User: The target is the bacterial glycine cleavage system H protein.

Target sequence: MKYTEEHEWLRVEDDVVVVGITAHASEQLGDVVFVELPEVGTEVSKDDDAVVIESVKAASDILSPLDGEIVEVNEVLADEPGKVNEDPEGDAWFFKIKASDPSQMDDYMDEAAYKKFIG

Starting nanobody, numbered sequentially along the chain: QVQLQESGGGLVQAGGSLRLSCAASGSNFSTYVMGWYRQAPGKEREFVATIRSRGRTGYADSVKGRFTISRDNAKNTVYLQMNSLKPEDTAVYYCAVAERSGLLFIYEYDYWGQGTQVTVSS

A model of the two together, with the target as the first chain:
């Protein structure tokens, strides 16, 4: 499991990487009221726009952490955005990406480093 | 510190159009994340539309296809073009701003306008 400075978690499942936000990020956002997911089939580069999030008090943008292709999105989040607050590190994953350069994962934090990063 | 002034509200018949404006004071307008929220009497404030500093937009399902958010960095102004208005759109509309910072990953809406009333009659 890898973590970004943007508070994303990345979990390898078979040939794809599942991307979501941490419980820390979900708490800082507050009650999420809007999620716009990327289109399946979209080719992205690292740091391209992927997900738009609005909460009752804040805006957040999730950028793609990797180069690759978006192969699946969690469509329930568009209909029920509050699920981001209920289970951010489990059921409320945002998208799955088939990485074109898996070595990009090597630069991201493990859990211990992430816990130290957020204090 | 950012000060926001909404304008363009008023009374309009169903099916009509209004254009809301939100003038912002501040030196870093092009880096702002901006949103429109609305509140009808007896209801919670709800999201309407957002525009990011790089121009990506998002819309609540209830307004998608009818409302368009845009920004004019030369005028430090955000707009909400509201077409095909319905009585359900009646509310006070608020402009909100979050400043983008290199140290911030979540942008809190710290600055809100006073609101402008939109009333849609049948």
């Amino acid at each position: 499991m890898k973590y970004t400075e943007e508070h994303e978690w990345l979990r390898v499942e078979d040939d794809v990487v599942v991307v979501g936000i941490t419980a820390h990020a979900s708490e800082q956002l507050g009650d999420v009221v809007f999620v716009e997911l990327p289109e399946v089939g979209t080719e992205v580069s690292k740091d391209d726009d992927a997900v738009v999030i609005e909460s009752v008090k804040a805006a957040s943008d999730i950028l793609s952490p990797l180069d690759g292709e978006i192969v699946e999105v969690n469509e329930v989040l568009a209909d029920e955005p509050g699920k981001v607050n209920e289970d951010p590190e489990g059921d409320a994953w945002f998208f799955k990406i088939k990485a074109s350069d898996p070595s990009q994962m090597d630069d991201y934090m493990d859990e211990a480093a992430y816990k130290k990063f957020i204090g | 510190q950012v000060q926001l002034q909404e304008s363009g509200g008023g009374l309009v018949q169903a099916g009509g159009s209004l254009r809301l404006s939100c003038a912002a004071s501040g030196s870093n307008f092009s880096t702002y994340v901006m949103g429109w929220y609305r509140q009808a009497p007896g209801k919670e404030r709800e999201f309407v539309a957002t525009i990011r500093s790089r121009g990506r937009t998002g819309y609540a399902d209830s307004v998608k296809g009818r409302f368009t958010i845009s920004r004019d960095n030369a005028k430090n102004t955000v707009y909400l073009q509201m077409n095909s208005l319905k009585p359900e759109d009646t509310a006070v509309y608020y402009c909100a701003v979050a400043e983008r910072s290199g140290l911030l990953f979540i942008y809190e809406y710290d600055y809100w306008g006073q609101g402008t009333q939109v009333t849609v009659s049948s």

Model: All structures and binding effects discussed here are computed predictions, and none is a measurement.

User: What happens with R52G and E108M together?

Model: This variant is far inferior to the starting design by the score. Arg52 in the binder's CDR2 forms salt bridges with the target's Glu54 and Asp61 and hydrogen bonds to the backbone of Ile53 and Ser60. Glu108 in CDR3 pairs with the target's Lys57. With both replaced, no reliable pose emerges. Glycine cannot supply the arginine's network, a plausible cause, though the edits are not tested separately.

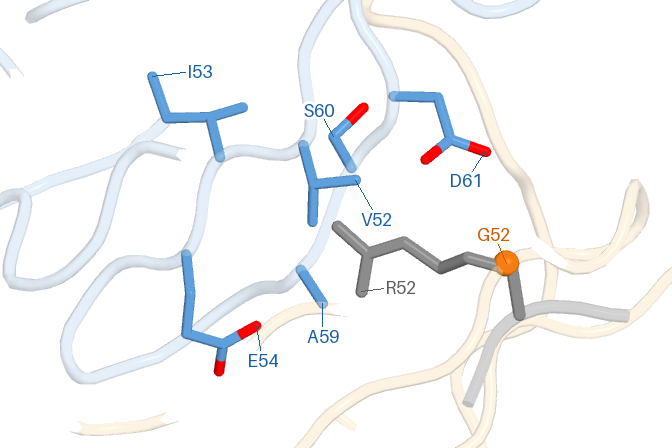
The R52G site near the target's Glu54, Ser60 and Asp61, with the old side chain in gray, the new residue in orange and the target in blue. These views use one predicted model apiece and draw its polar contacts as dashes; the text follows the consensus of the predictions, so the two can differ.

User: How about Y59S with F105Y?

Model: The variant is level with the start by the score, so neither edit stays. Binder position 59, in CDR2, only grazes the target's Phe34 with either side chain. In CDR3, Phe105 rests against the target's Glu6 and His7, whereas tyrosine rests against Glu6 and Leu63 and makes a backbone hydrogen bond to Ser60. The salt bridge from binder Glu108 also disappears, with no net cost.

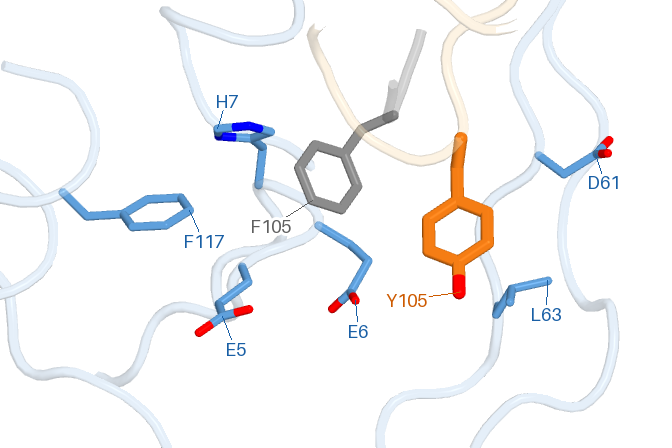
F105Y beside the target's Glu6, His7 and Leu63.

User: And Y59V with E108I?

Model: This pair outperforms the start in silico and becomes the working design. Binder Val59 brushes the target's Phe34 and Glu36. Ile108 gives up the salt bridge for light contact with the target's Lys57 and Ala58, while the binder's Tyr107 gains packing against Ala59. Both new side chains are beta-branched and suit extended backbone, which may help, but neither can be credited alone.

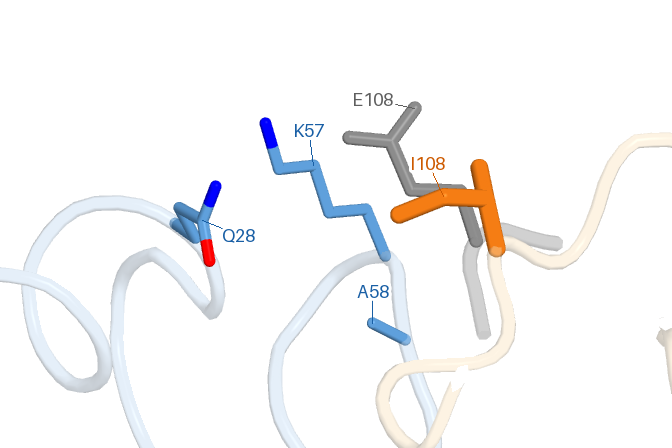
E108I near the target's Lys57 and Ala58.

User: What do T50I and R56F do?

Model: They underperform the working design badly in silico, leaving no trustworthy pose. Both sit in CDR2. Thr50 hydrogen-bonds to the target's Glu54, and Arg56 lies against Asp49 and Val52 while bonding to the backbone of Ala50. Isoleucine and phenylalanine cannot donate side-chain hydrogen bonds, so the likely problem is nonpolar groups facing an acidic surface.

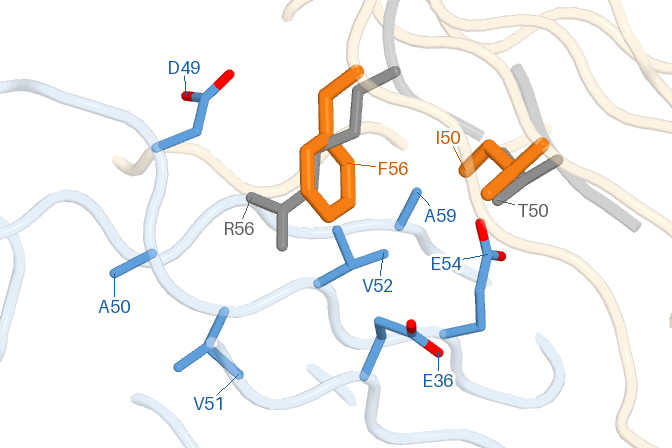
T50I and R56F with the target's Asp49, Ala50, Val52 and Glu54.

User: What about L104V in CDR3?

Model: By the score it makes no real difference, and it is not kept. Neither leucine nor valine holds a steady contact with the target here, so shortening the side chain has little to disturb.

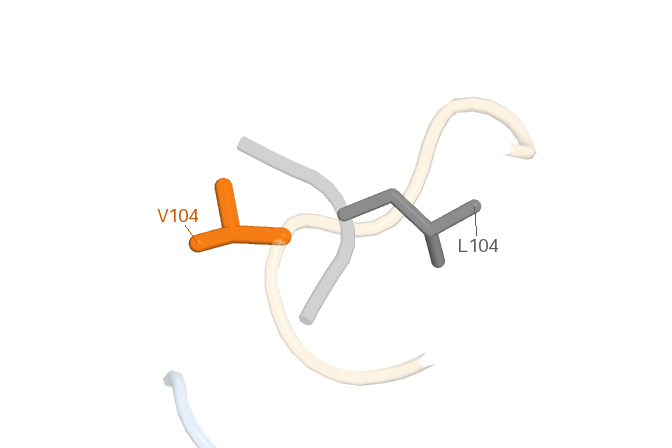
L104V, with no target residue close enough to draw.

User: How does F105R fare?

Model: It is superior by the score and joins the working design. Binder Phe105 packs against the target's loop residue Glu6 and makes a backbone hydrogen bond to Ser60. Arginine keeps both, reaches Leu63 and adds a salt bridge to Glu6. Its long stem can pack while its charged tip meets the carboxylate. The earlier tyrosine variant also reaches Leu63 without a gain, suggesting that charge is what helps.

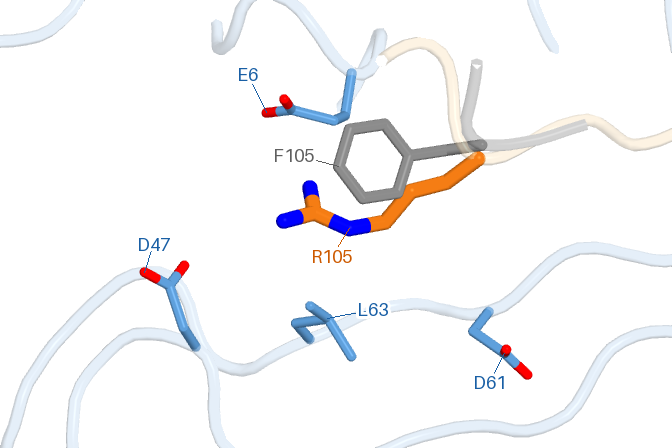
F105R with the target's Glu6, Asp61 and Leu63.

User: What comes of G58R with Y107H?

Model: In silico the pair underperforms by a wide margin. In CDR2, Gly58 only skims the target's Phe34 and Glu36, while arginine packs against both and Val52 and forms a salt bridge with Glu36. In CDR3, His107 keeps the tyrosine's backbone hydrogen bond to the target's Ala59. Elsewhere, binder Arg56 gains a salt bridge to Asp49 but loses its bond to Ala50, and Arg52 stops packing on Asp61. The added bulk might displace CDR2, or the tyrosine ring might be missed; the contacts do not settle it.

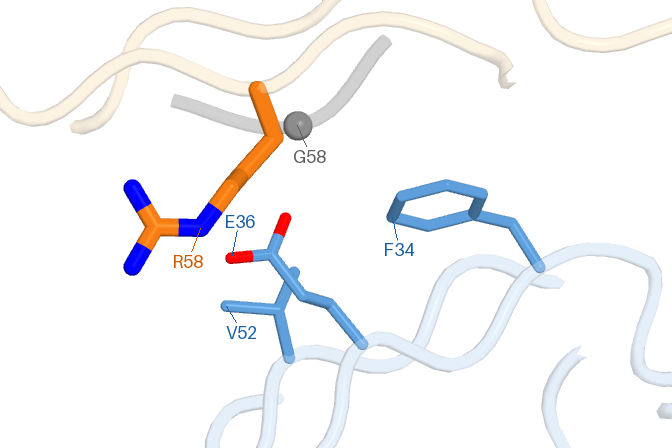
G58R against the target's Phe34, Glu36 and Val52.

User: And I106E?

Model: That variant is far inferior by the score. Ile106 in CDR3 sits against Ala25, Gln28 and Leu29 on a target helix. Glutamate keeps the Gln28 contact and hydrogen-bonds to the backbone of Leu29, but loses the packing on Ala25 and Leu29. The binder's neighboring Arg105 also loses its backbone bond to the target's Ser60. This largely nonpolar patch probably cannot repay the cost of stripping water from a carboxylate.

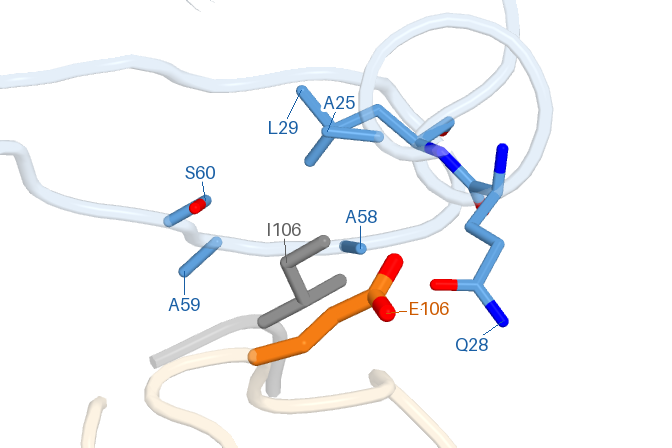
I106E facing the target's Ala25, Gln28 and Leu29.

User: What is the effect of Y109I?

Model: It outperforms the working design in silico and is carried forward. Tyr109 in CDR3 hydrogen-bonds to the target's Glu54 and packs against Glu54, Lys57, Ala58 and Ala59. Isoleucine retains only the packing and backbone hydrogen bond with Lys57.

The surroundings adjust too. Binder Val33 now packs on the target's Ala59, Arg56 forms a salt bridge with Asp49, and Arg105 makes a backbone bond with Asp61. Meanwhile, binder Tyr37 loses its bond to Glu54, and Arg52 loses its Ile53 bond and Asp61 packing. The smaller side chain may let CDR3 settle better along the target's strand, despite making less contact itself.

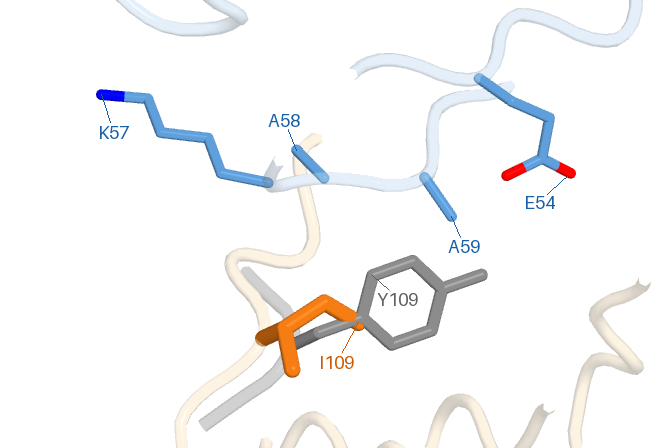
Y109I near the target's Glu54, Lys57, Ala58 and Ala59.

User: How does L104V do on this background?

Model: It ties with the working design by the score, so leucine stays. Binder Leu104 now leans on the target's Glu6, which valine hardly reaches, and framework Phe47 loses contact with the target's Val33. Neither loss appears to matter much.

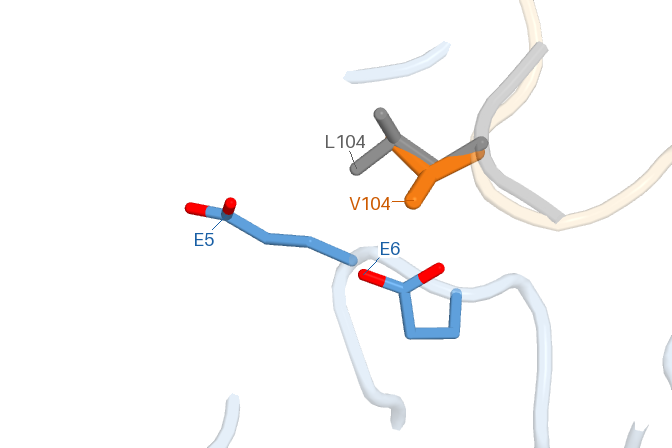
L104V near the target's Glu5 and Glu6.

User: What about M34V in CDR1?

Model: The edit is inferior by the score. Neither residue makes steady contact with the target, yet binder Val33 loses its packing on the target's Ala59, and framework Tyr37 loses its bond to the Ser55 backbone and its packing on Val56. This position usually points into a nanobody's core, so methionine may support the neighbors that do touch the target.

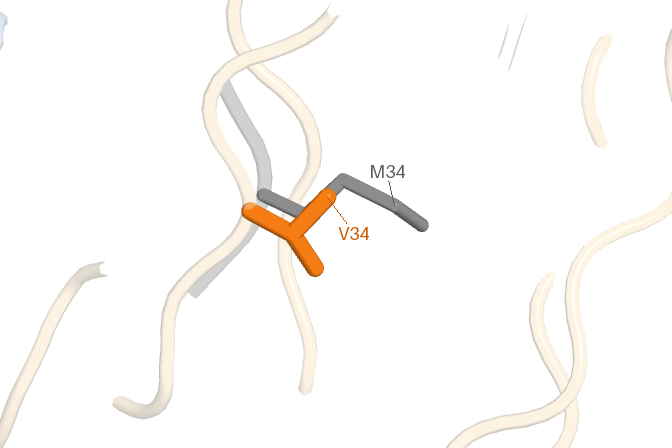
M34V, with no target residue within drawing range.

User: And M34V combined with L104V?

Model: Together they also underperform in silico. Binder Val104 packs on the target's Glu6 as leucine does, while Val33 and Tyr37 lose the same contacts as before. Since L104V alone is neutral and M34V alone is inferior, the loss most likely comes from position 34.

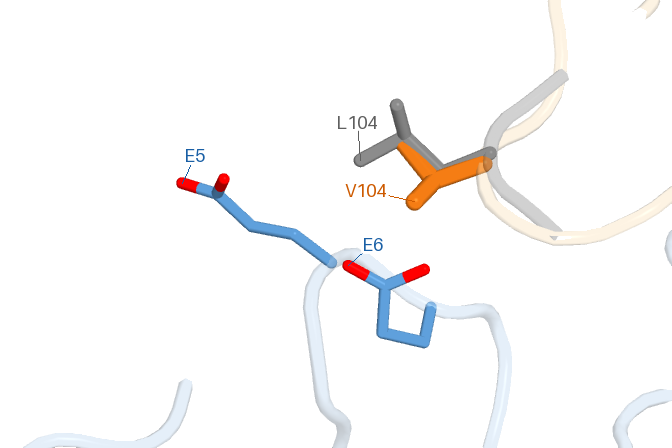
L104V in the double variant, beside the target's Glu5 and Glu6.

User: What happens with Y32N and L103G?

Model: The variant is on a par with the working design by the score and is not adopted. Position 32 in CDR1 has no lasting target contact with either residue. In CDR3, Leu103 packs against the target's Gln28, whereas glycine just brushes Glu6. Binder Arg52 regains packing on the target's Asp61 as Val33 loses it on Ala59, changes that may offset each other.

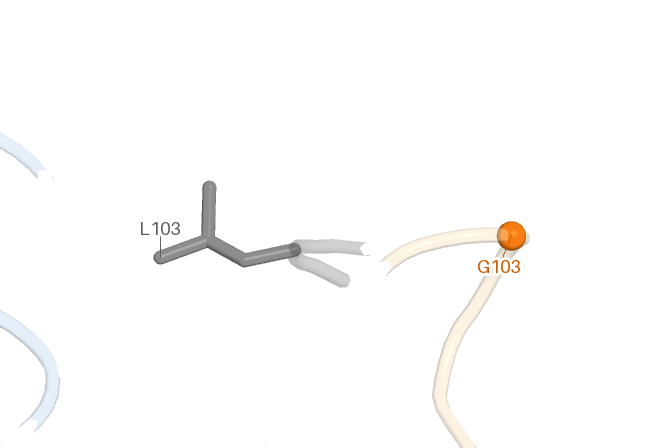
L103G in the double variant, with the old binder laid onto the new pose and no target residue near enough to draw.

User: And L103G by itself?

Model: In silico it performs about the same, and leucine is retained. Packing on the target's Gln28 again gives way to a faint touch on Glu6. Removing the whole side chain costs so little that this contact appears dispensable.

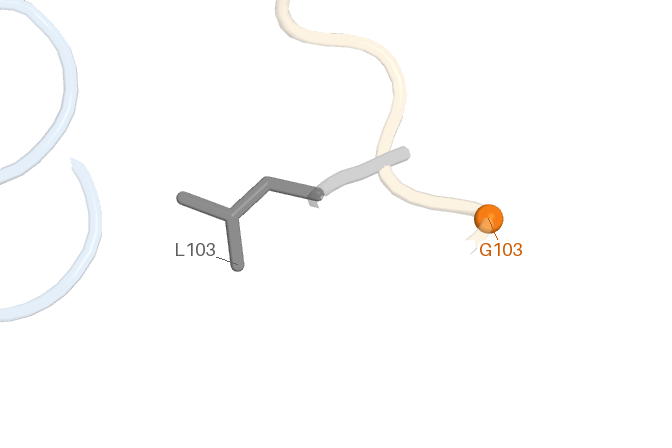
L103G alone, with the old binder overlaid on the new pose and no target residue close enough to show.

User: What do Y107L and I108L do?

Model: They are far inferior by the score, and no dependable pose is found. Binder Tyr107 makes a backbone hydrogen bond with the target's Ala59, while Ile108 lightly touches Gln28, Lys57 and Ala58. Leucine could offer the same backbone groups, so the contacts alone do not explain the drop. Both variants that replace Tyr107 fare badly, hinting that its ring matters, but each includes another edit.

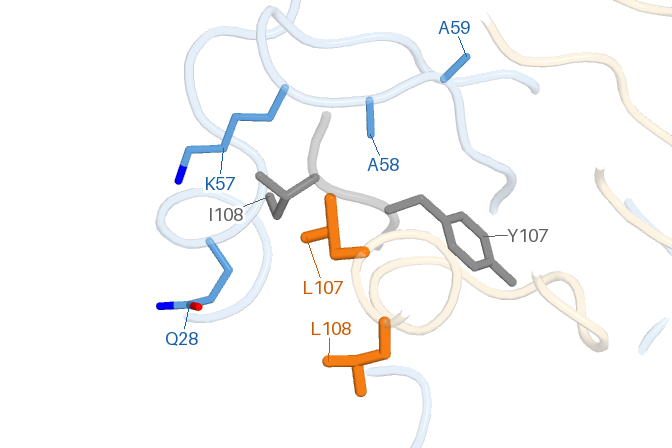
Y107L and I108L near the target's Gln28, Lys57, Ala58 and Ala59.

User: How about L104Y?

Model: The score is essentially unchanged, so the edit is left out. Tyrosine packs against the target's Glu6 just as leucine does. With smaller and larger side chains both tolerated, binder position 104 seems peripheral.

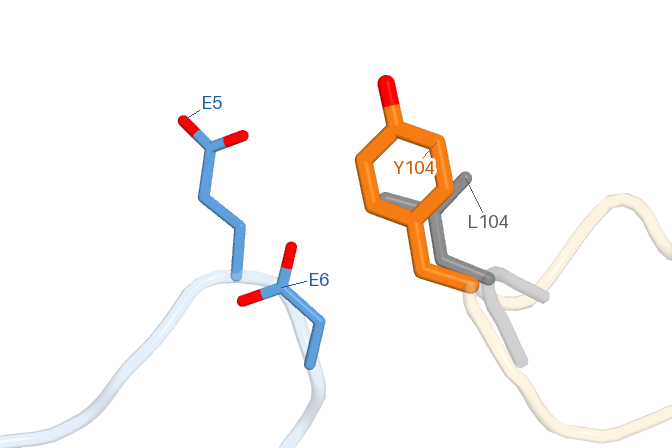
L104Y next to the target's Glu5 and Glu6.

User: Which design is best overall, and what does this target want?

Model: The best carries Y59V, F105R, E108I and Y109I. It is far superior to the start by the score, with a confidently predicted interface.

Final sequence: QVQLQESGGGLVQAGGSLRLSCAASGSNFSTYVMGWYRQAPGKEREFVATIRSRGRTGVADSVKGRFTISRDNAKNTVYLQMNSLKPEDTAVYYCAVAERSGLLRIYIIDYWGQGTQVTVSS

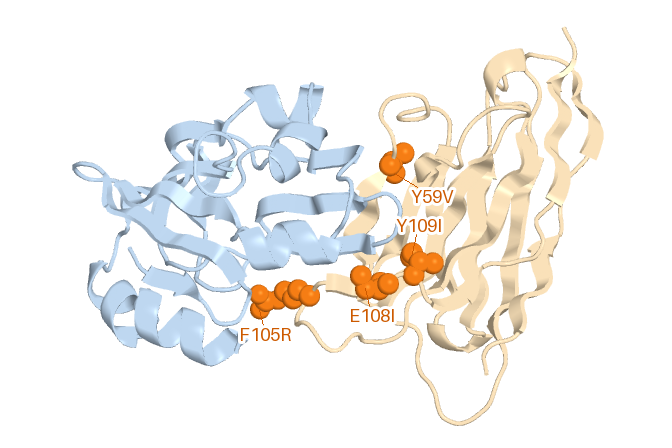
The final complex, with the target in pale blue, the binder in pale orange and the side chains that differ from the start as orange spheres.

The predictions favor positive charge and hydrogen-bond donors against the target's acidic residues. Binder Thr50 and Arg52 meet Glu54, Arg52 also meets Asp61, Arg54 and Arg56 pair with Asp49, and Arg105 pairs with Glu6.

They also favor a CDR3 that runs along the target's backbone, with binder residues 105, 107 and 109 bonding to Asp61, Ala59 and Lys57. Isoleucine suits 109, and the best design has tyrosine at 107 and isoleucine at 108. The target's Ala25 and Leu29 call for a nonpolar side chain such as Ile106. Binder Phe47 covers the target's Val33 and Phe34, and Met34 appears to support the contacts of binder Val33 and Tyr37. Binder positions 32, 103 and 104 tolerate the changes tried.

The predictions argue against glutamate at 106 and valine at 34. Less certainly, because the edits come in pairs, they disfavor removing CDR2's polar side chains, enlarging Gly58 or replacing Tyr107. Extra contacts alone do not ensure stronger predicted binding.